Biochemist: The target is a carrier domain-containing protein from an unclassified Methylobacterium, possibly just one domain of it. The site is a helical stretch and a nearby loop, and the binder is a nanobody.

Target: MSTPSKIEDATHDSVVAFLIETLQPYRTEAGEPLSAATTIEAVGIDSFDFVEILFKIEDHYGIDLDFNANLKFTDLKTIGDLAGEIASFKTRKIAA

Starting nanobody: EVQLVESGGGLVQAGGSLRLSCVASGITGSLISMAWYRQPPGNERDWVATILGDILAYADSVKGRFTVSRDNAKNTLYLQMNSLEPEDTATYYCWDYDNKIWGQGTLVTVSS

Structure prediction before any mutation:
């Protein structure tokens, strides 16, 4: 696979690619092709599916997302913004 | 202006292979951020694969069977489709994320 499964190896583009791969099956409506610029609202995912997606992200990268401390995911701006949030765990894990 | 033209579709037996091409014209440059989609008869367009620079993502239904590649010298994006199944029957489209344009499509029919 071309997308890294370890958070220390993740790049912004690799996280975007992983998110596109992971979000696509959950879309409830057709829309413009997913990209880093796609808003989370425009993806068209219900709130229960979004929780499942967060667990998949945690499993893929081996990280523990704090659902309460992360921004409301329906309030996140774009897929790129979410990718940036995920990639920030690289800095926190390494520095500890 | 940028135009995308897909080619390489056709009729193929189940288990067979096809290589699709998507040629960009009108603007020289990069096929850096591109995707393949497909539209089965009577259905909406489904995502197949995305390429972002050197990073690839694939739909679960095509992983291990389809491969995306790019030849920048020819301004061409490829989709290598192996182990084709009747469920892969669709019109295949390429998409350019930067220019937000679709190609015209190329029909792939997989017979059992």
């Amino acid at each position: 696979m071309s997308t890294p499964s370890k958070i220390e190896d993740a790049t912004h583009d690799s996280v975007v690619a992983f998110l596109i791969e992971t979000l696509q099956p959950y879309r409830t409506e057709a829309g413009e092709p997913l990209s880093a610029a796609t808003t989370i609202e425009a993806v068209g995912i219900d709130s229960f599916d979004f929780v499942e997606i967060l667990f998949k992200i945690e499993d893929h990268y081996g990280i523990d997302l704090d659902f309460n401390a992360n921004l409301k995911f329906t309030d996140l701006k774009t897929i790129g913004d979410l990718a940036g949030e995920i990639a920030s765990f690289k800095t926190r894990k390494i520095a500890a | 202006e940028v135009q995308l033209v897909e080619s390489g579709g056709g009729l193929v037996q189940a288990g067979g292979s096809l290589r699709l091409s998507c040629v960009a014209s009108g603007i020289t440059g990069s096929l850096i951020s591109m995707a393949w989609y497909r539209q089965p008869p009577g259905n909406e367009r489904d995502w197949v694969a995305t390429i972002l620079g050197d990073i690839l993502a694939y739909a679960d239904s095509v992983k291990g069977r389809f491969t995306v590649s790019r030849d920048n010298a020819k301004n061409t994006l490829y989709l290598q489709m192996n182990s084709l199944e009747p469920e892969d029957t669709a019109t295949y489209y390429c998409w350019d994320y930067d220019n937000k344009i679709w190609g015209q499509g190329t029909l792939v029919t997989v017979s059992s």

How do they meet?

Structural biologist: Every structure and outcome here is a model's prediction, with nothing measured at the bench. Numbering runs sequentially along each chain, without an antibody scheme. The nanobody's CDR2, Trp47 and Lys63 face the target's helical stretch, from Ser14 to Gln24. Its Tyr37, Trp95, Tyr97 and Trp102 gather around the target's Pro33 in the loop.

Biochemist: Substitutions are always in the nanobody, then, and the residues they touch are the target's. What about Leu52 to Val?

Structural biologist: Leu52, in CDR2, rests against Val16 and Ala17. The variant underperforms the starting design in silico and has no reliable placement. With its present neighbours, the shorter side chain may lose some hydrophobic contact.

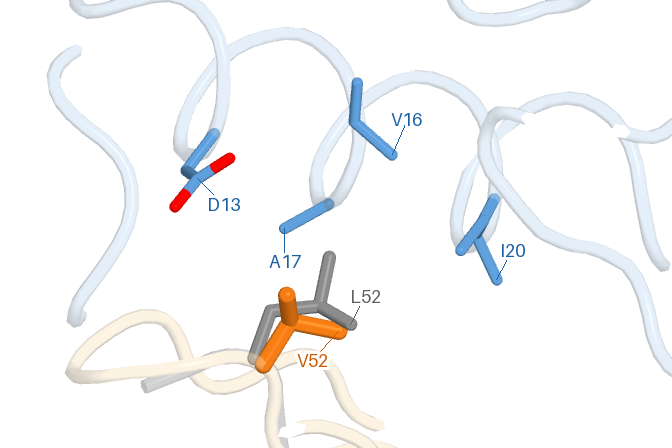
Leu52 to Val overlaid on the earlier pose near Val16 and Ala17, with the old side chain gray, the new one orange and target residues blue. In every panel, a dashed line is a polar contact in that particular model; the text follows the consensus of the predictions, so the two can differ.

Biochemist: And Ile55 to Leu with Lys100 to His?

Structural biologist: Ile55 in CDR2 lies against Ser14, and Lys100 in CDR3 grazes Glu32. The pair underperforms, with no dependable pose. Histidine would weaken any attraction to Glu32, but the altered branching at 55 could matter too.

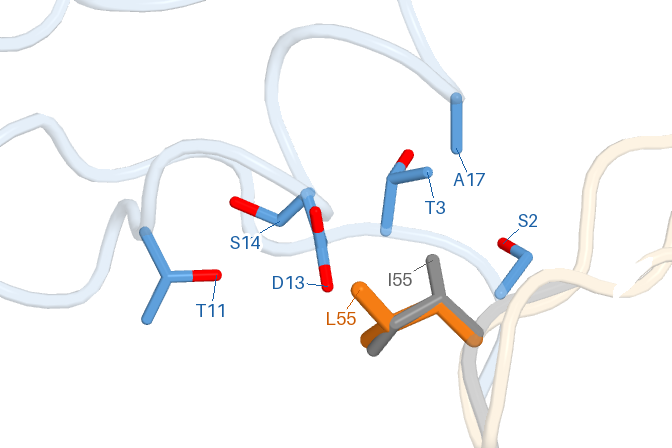
Ile55 to Leu near Asp13, Ser14 and Ala17.

Biochemist: What does Leu52 to Phe do?

Structural biologist: It puts an aromatic ring where leucine meets Val16 and Ala17. In silico it underperforms, and its placement is uncertain. The rigid ring may fit poorly against the helix.

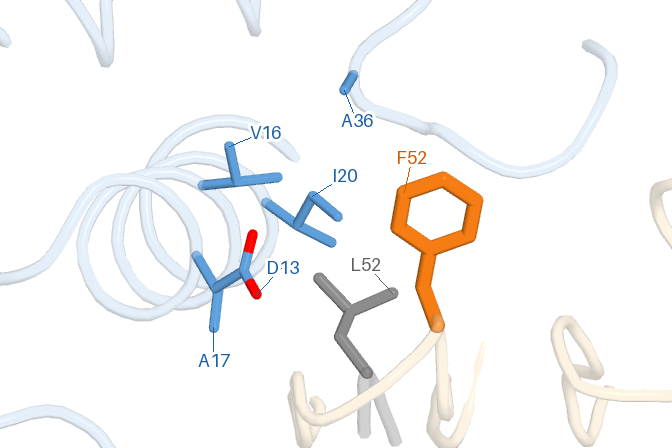
Leu52 to Phe near Val16, Ala17 and Ile20.

Biochemist: Suppose we combine Leu52 to Trp, Ile55 to Met and Tyr97 to Phe?

Structural biologist: Leu52 and Ile55 contact the helix, while Tyr97 in CDR3 lines Pro33, Leu34 and Ser35 and hydrogen-bonds to the Leu34 backbone. This trial underperforms without settling on a pose. Bulk at 52 and the missing hydroxyl at 97 are both plausible causes.

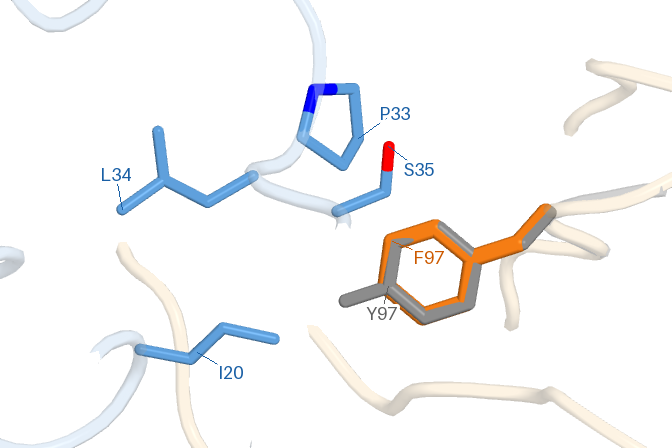
Tyr97 to Phe overlaid on the earlier pose beside Pro33, Leu34 and Ser35.

Biochemist: How about Ala57 to Trp and Trp95 to Val?

Structural biologist: Ala57 in CDR2 sits against Ala17, and Trp95 in CDR3 against Pro33. Together the substitutions underperform, leaving the binding mode unresolved. One may crowd the helix while the other removes an aromatic face suited to proline.

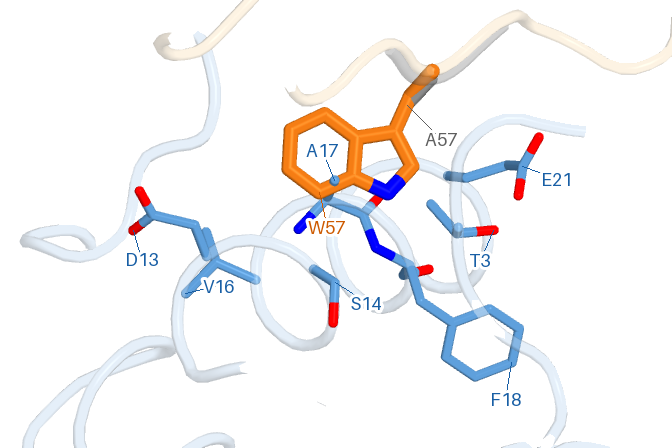
Ala57 to Trp overlaid on the earlier pose near Ala17, Phe18 and Glu21.

Biochemist: Take Ile55 to Leu, Leu56 to Arg and Tyr58 to Leu, all in CDR2.

Structural biologist: Ile55 contacts Ser14, Leu56 brushes Ser2 and Thr3, and Tyr58 just reaches Glu21. The combination underperforms in silico. No trustworthy pose emerges, so the contacts offer no explanation.

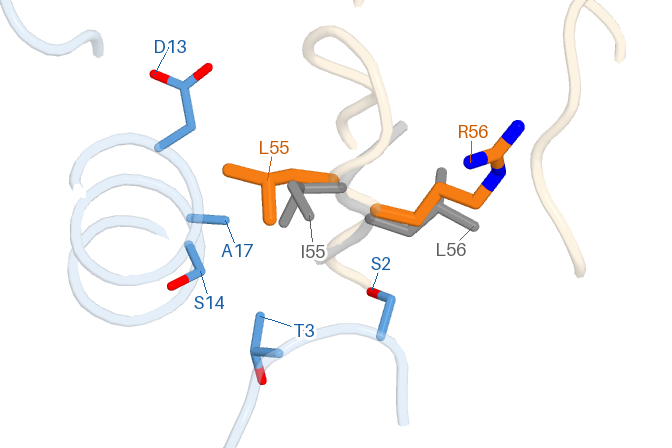
Ile55 to Leu and Leu56 to Arg overlaid on the earlier pose near Ser2, Thr3 and Ser14.

Biochemist: What happens with Thr50 to Phe?

Structural biologist: Thr50 in CDR2 only skims Ile20. Phenylalanine underperforms, and the model cannot place the variant with confidence. Although Ile20 is hydrophobic, there may be too little room for a ring beside it.

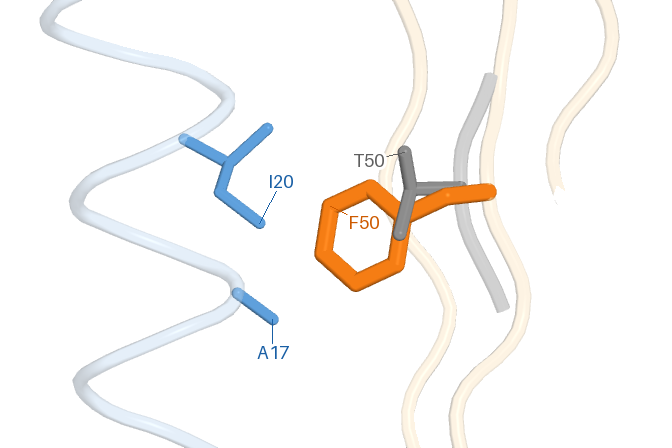
Thr50 to Phe overlaid on the earlier pose near Ala17 and Ile20.

Biochemist: And Leu56 to Arg, Ala57 to Leu and Tyr58 to Phe?

Structural biologist: Ala57 nestles against Ala17, while its neighbours lightly touch Ser2, Thr3 and Glu21. This set underperforms, with a doubtful pose. Crowding at 57 is one possibility, though it is not isolated.

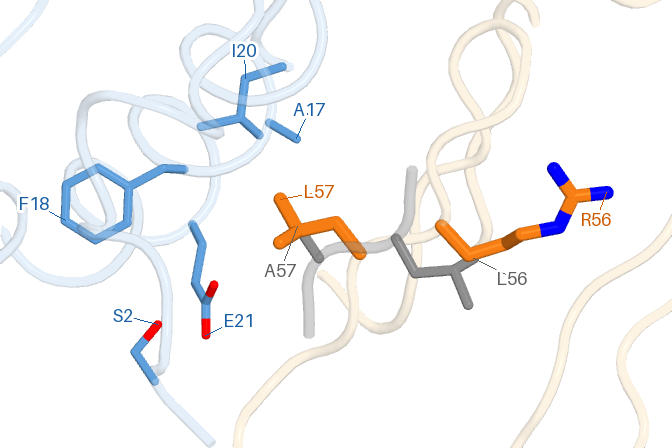
Ala57 to Leu and Leu56 to Arg near Ser2, Ala17 and Glu21.

Biochemist: What about Leu56 to Glu?

Structural biologist: Leu56 has only glancing contact with Ser2 and Thr3. Glutamate outperforms it in silico, and this variant becomes the working design. Glu56 merely brushes Glu21, so its own contacts do not explain the gain. A polar residue may suit this edge of the interface. Nearby, Ile55 now also reaches Asp13, Ala57 reaches Glu21, and Tyr58's backbone hydrogen-bonds to Glu21.

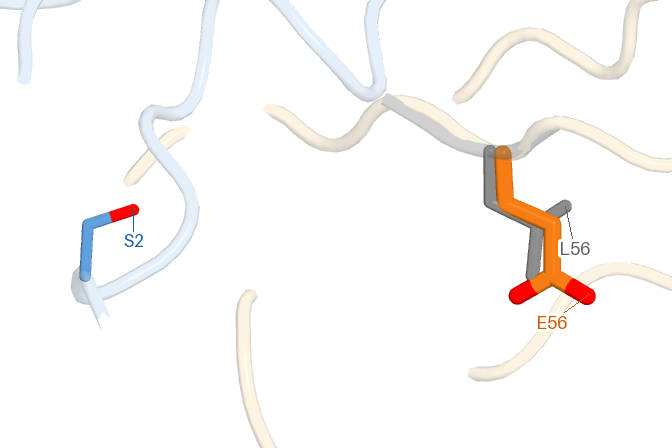
Leu56 to Glu with the target's Ser2.

Biochemist: From there, Leu52 to Tyr?

Structural biologist: Leu52 still covers Val16 and Ala17. Tyrosine underperforms the working design by a wide margin and yields no reliable pose. As with phenylalanine, the ring is probably too bulky.

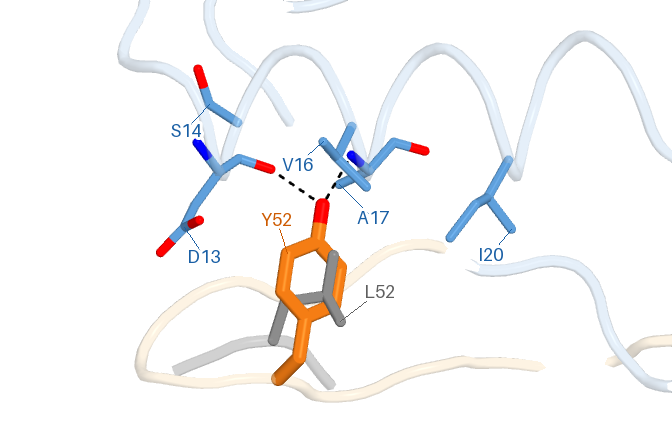
Leu52 to Tyr near Asp13, Val16 and Ala17.

Biochemist: How do Ser33 to Asn, Leu52 to Glu and Ile55 to Gly fare?

Structural biologist: The nanobody's Ser33, in CDR1, has no lasting target contact. Leu52 meets Val16 and Ala17, and Ile55 meets Asp13 and Ser14. The trio underperforms heavily, its placement unclear. Glutamate would bring charge against a hydrophobic patch near Asp13, and glycine could loosen CDR2.

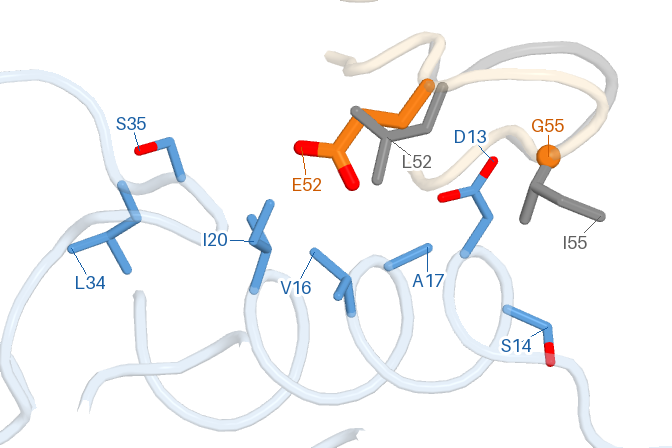
Leu52 to Glu and Ile55 to Gly overlaid on the earlier pose near Asp13, Ser14 and Val16.

Biochemist: And Leu52 to Phe, Glu56 to Arg and Ala57 to Asn?

Structural biologist: Leu52 lies on Val16 and Ala17, Glu56 grazes Glu21, and Ala57 touches Ala17 and Glu21. In silico, the variant greatly underperforms and finds no convincing pose. Phe52 was unfavorable alone earlier, but the other substitutions may contribute.

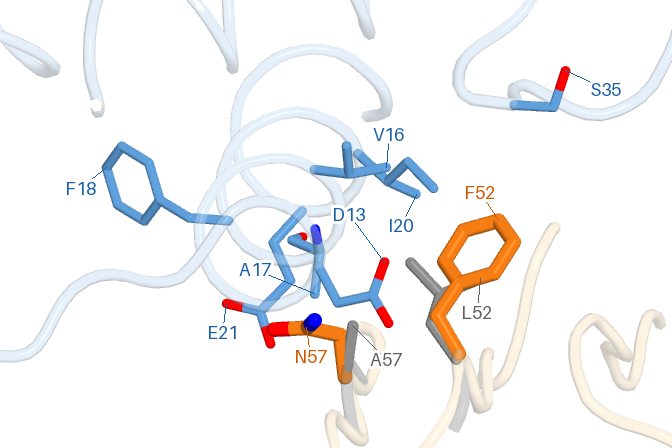
Leu52 to Phe and Ala57 to Asn overlaid on the earlier pose near Val16, Ala17 and Glu21.

Biochemist: Consider Ala57 to Arg, Tyr58 to Trp and Tyr97 to His.

Structural biologist: Ala57 and Tyr58 adjoin Glu21, and Tyr97 contacts Pro33 and Ser35 while bonding to the Leu34 backbone. This trial underperforms sharply, with no credible placement. Arginine could pair with Glu21 in principle but may not fit, and histidine may fall short of Leu34.

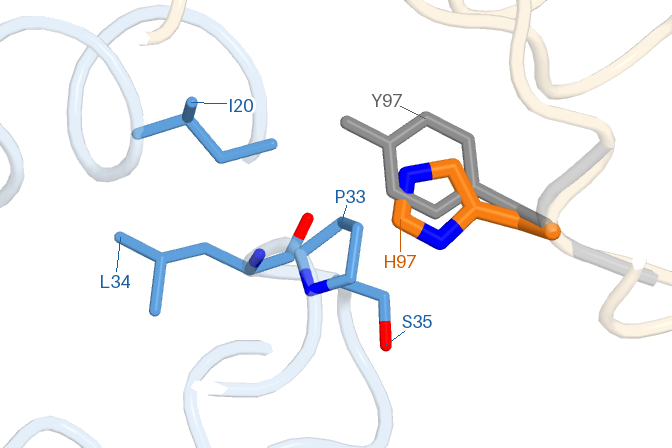
Tyr97 to His overlaid on the earlier pose beside Pro33, Leu34 and Ser35.

Biochemist: What about Leu52 to Val with Ile55 to Ala?

Structural biologist: Leu52 contacts Val16 and Ala17, and Ile55 contacts Asp13 and Ser14. The pair outperforms the working design in silico and replaces it. Val52 now rests on Asp13 and Val16, and Ala55 on Ser14. Valine alone was unfavorable in the starting design, so context seems to matter. Trimming both side chains, with Glu56 present, may let CDR2 settle differently against the helix.

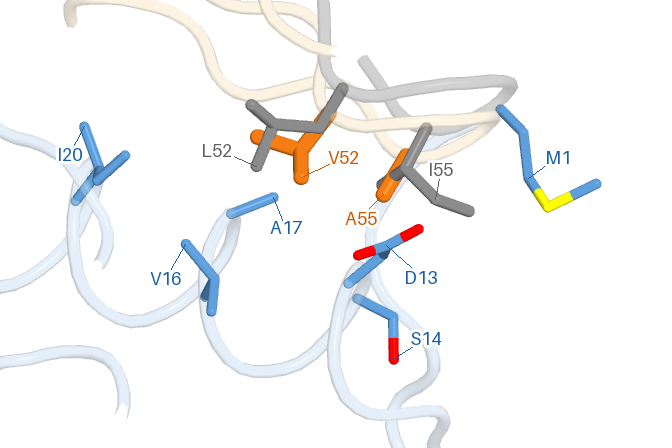
Leu52 to Val and Ile55 to Ala near Asp13, Ser14 and Val16.

Biochemist: Then Val52 to Asn, Trp95 to Phe and Lys100 to Ala?

Structural biologist: Val52 touches Asp13 and Val16, Trp95 lies against Pro33, and Lys100 now forms a salt bridge with Glu32. The result underperforms by a long way, and no firm pose remains. Added polarity at 52, a smaller ring and the lost charge pair could each be responsible.

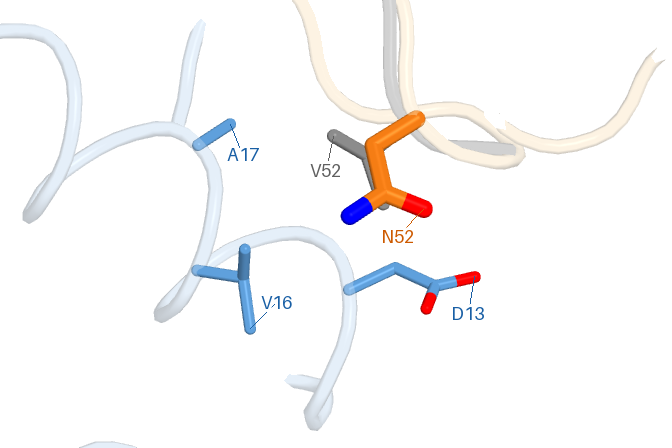
Val52 to Asn overlaid on the earlier pose near Asp13, Val16 and Ala17.

Biochemist: And Ala55 to Ser?

Structural biologist: Ala55 sits against Ser14. Serine performs about the same in silico, so alanine stays. Ser55 keeps the contact and adds a hydrogen bond to the Ser14 backbone, which may only repay the cost of shedding water from its hydroxyl.

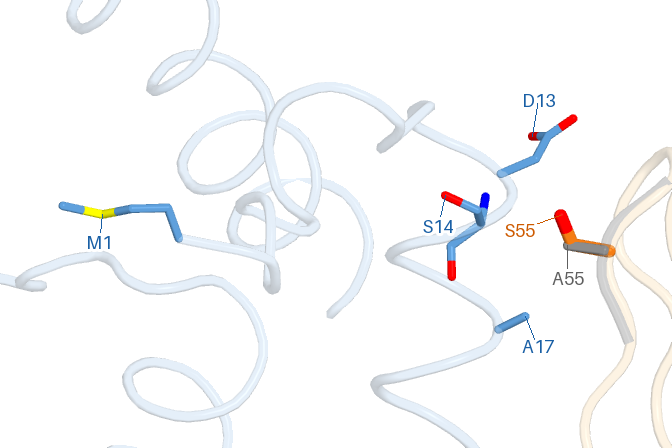
Ala55 to Ser near Asp13, Ser14 and Ala17.

Biochemist: What of Ile32 to Lys, Ser33 to Asp and Glu56 to Thr?

Structural biologist: The nanobody's Ile32 and Ser33, in CDR1, make no steady target contact, and Glu56 now skims Ala17. This combination outperforms in silico and becomes the working design. Lys32 and Asp33 also lack steady contacts, Thr56 still skims Ala17, and framework Lys63 regains close contact with Glu21. The effect may be indirect, and no single substitution can be credited.

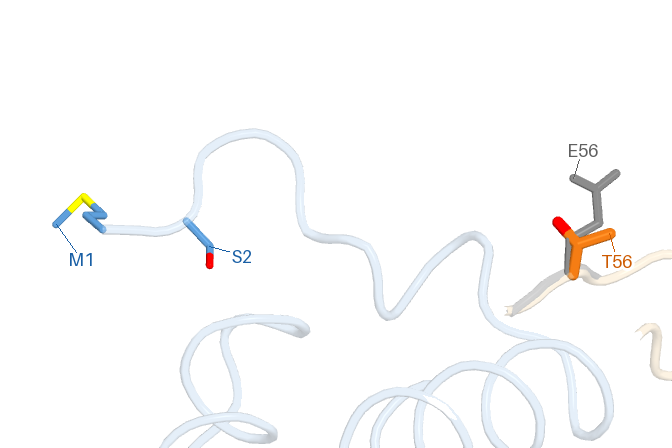
Glu56 to Thr with the target's Met1 and Ser2.

Biochemist: Which design comes out best overall?

Structural biologist: That one, carrying Lys32, Asp33, Val52, Ala55 and Thr56. It far outperforms the start in silico, and its predicted interface is confident.

Final nanobody: EVQLVESGGGLVQAGGSLRLSCVASGITGSLKDMAWYRQPPGNERDWVATIVGDATAYADSVKGRFTVSRDNAKNTLYLQMNSLEPEDTATYYCWDYDNKIWGQGTLVTVSS

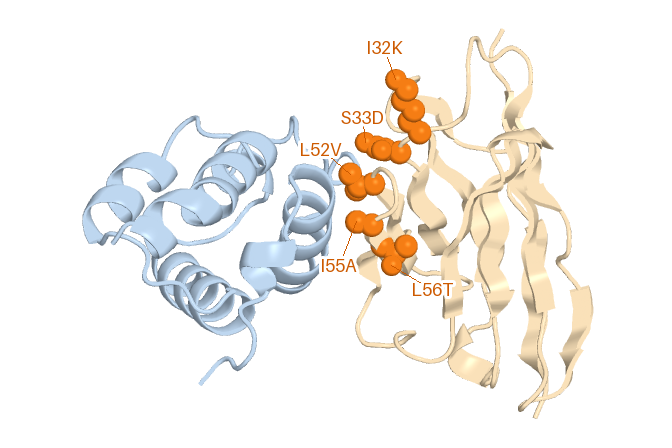
The whole final complex, with the target pale blue, the nanobody pale orange and side chains that differ from the start as orange spheres.

Biochemist: So what does this target want from a binder?

Structural biologist: At the target's loop, the predictions favor aromatic side chains around Pro33, supplied by Tyr37, Trp95, Tyr97 and Trp102, with Tyr97 bonding to the Leu34 backbone. Along the helix, Trp47 covers Ile20, Glu21 and Gln24, and Tyr58's backbone bonds to Glu21. Lys63 and Lys100 pair with the target's Glu21 and Glu32. These positions were either untouched or changed only in groups, so their individual worth is inferred.

In CDR2, the predictions favor compact residues: valine at 52 together with alanine or serine at 55, alanine at 57, and a polar glutamate or threonine at 56. They disfavor rings at 50 and 52. Less conclusively, they also argue against polar residues at 52, larger ones at 57, arginine at 56, and replacing Trp95, Tyr97 or Lys100.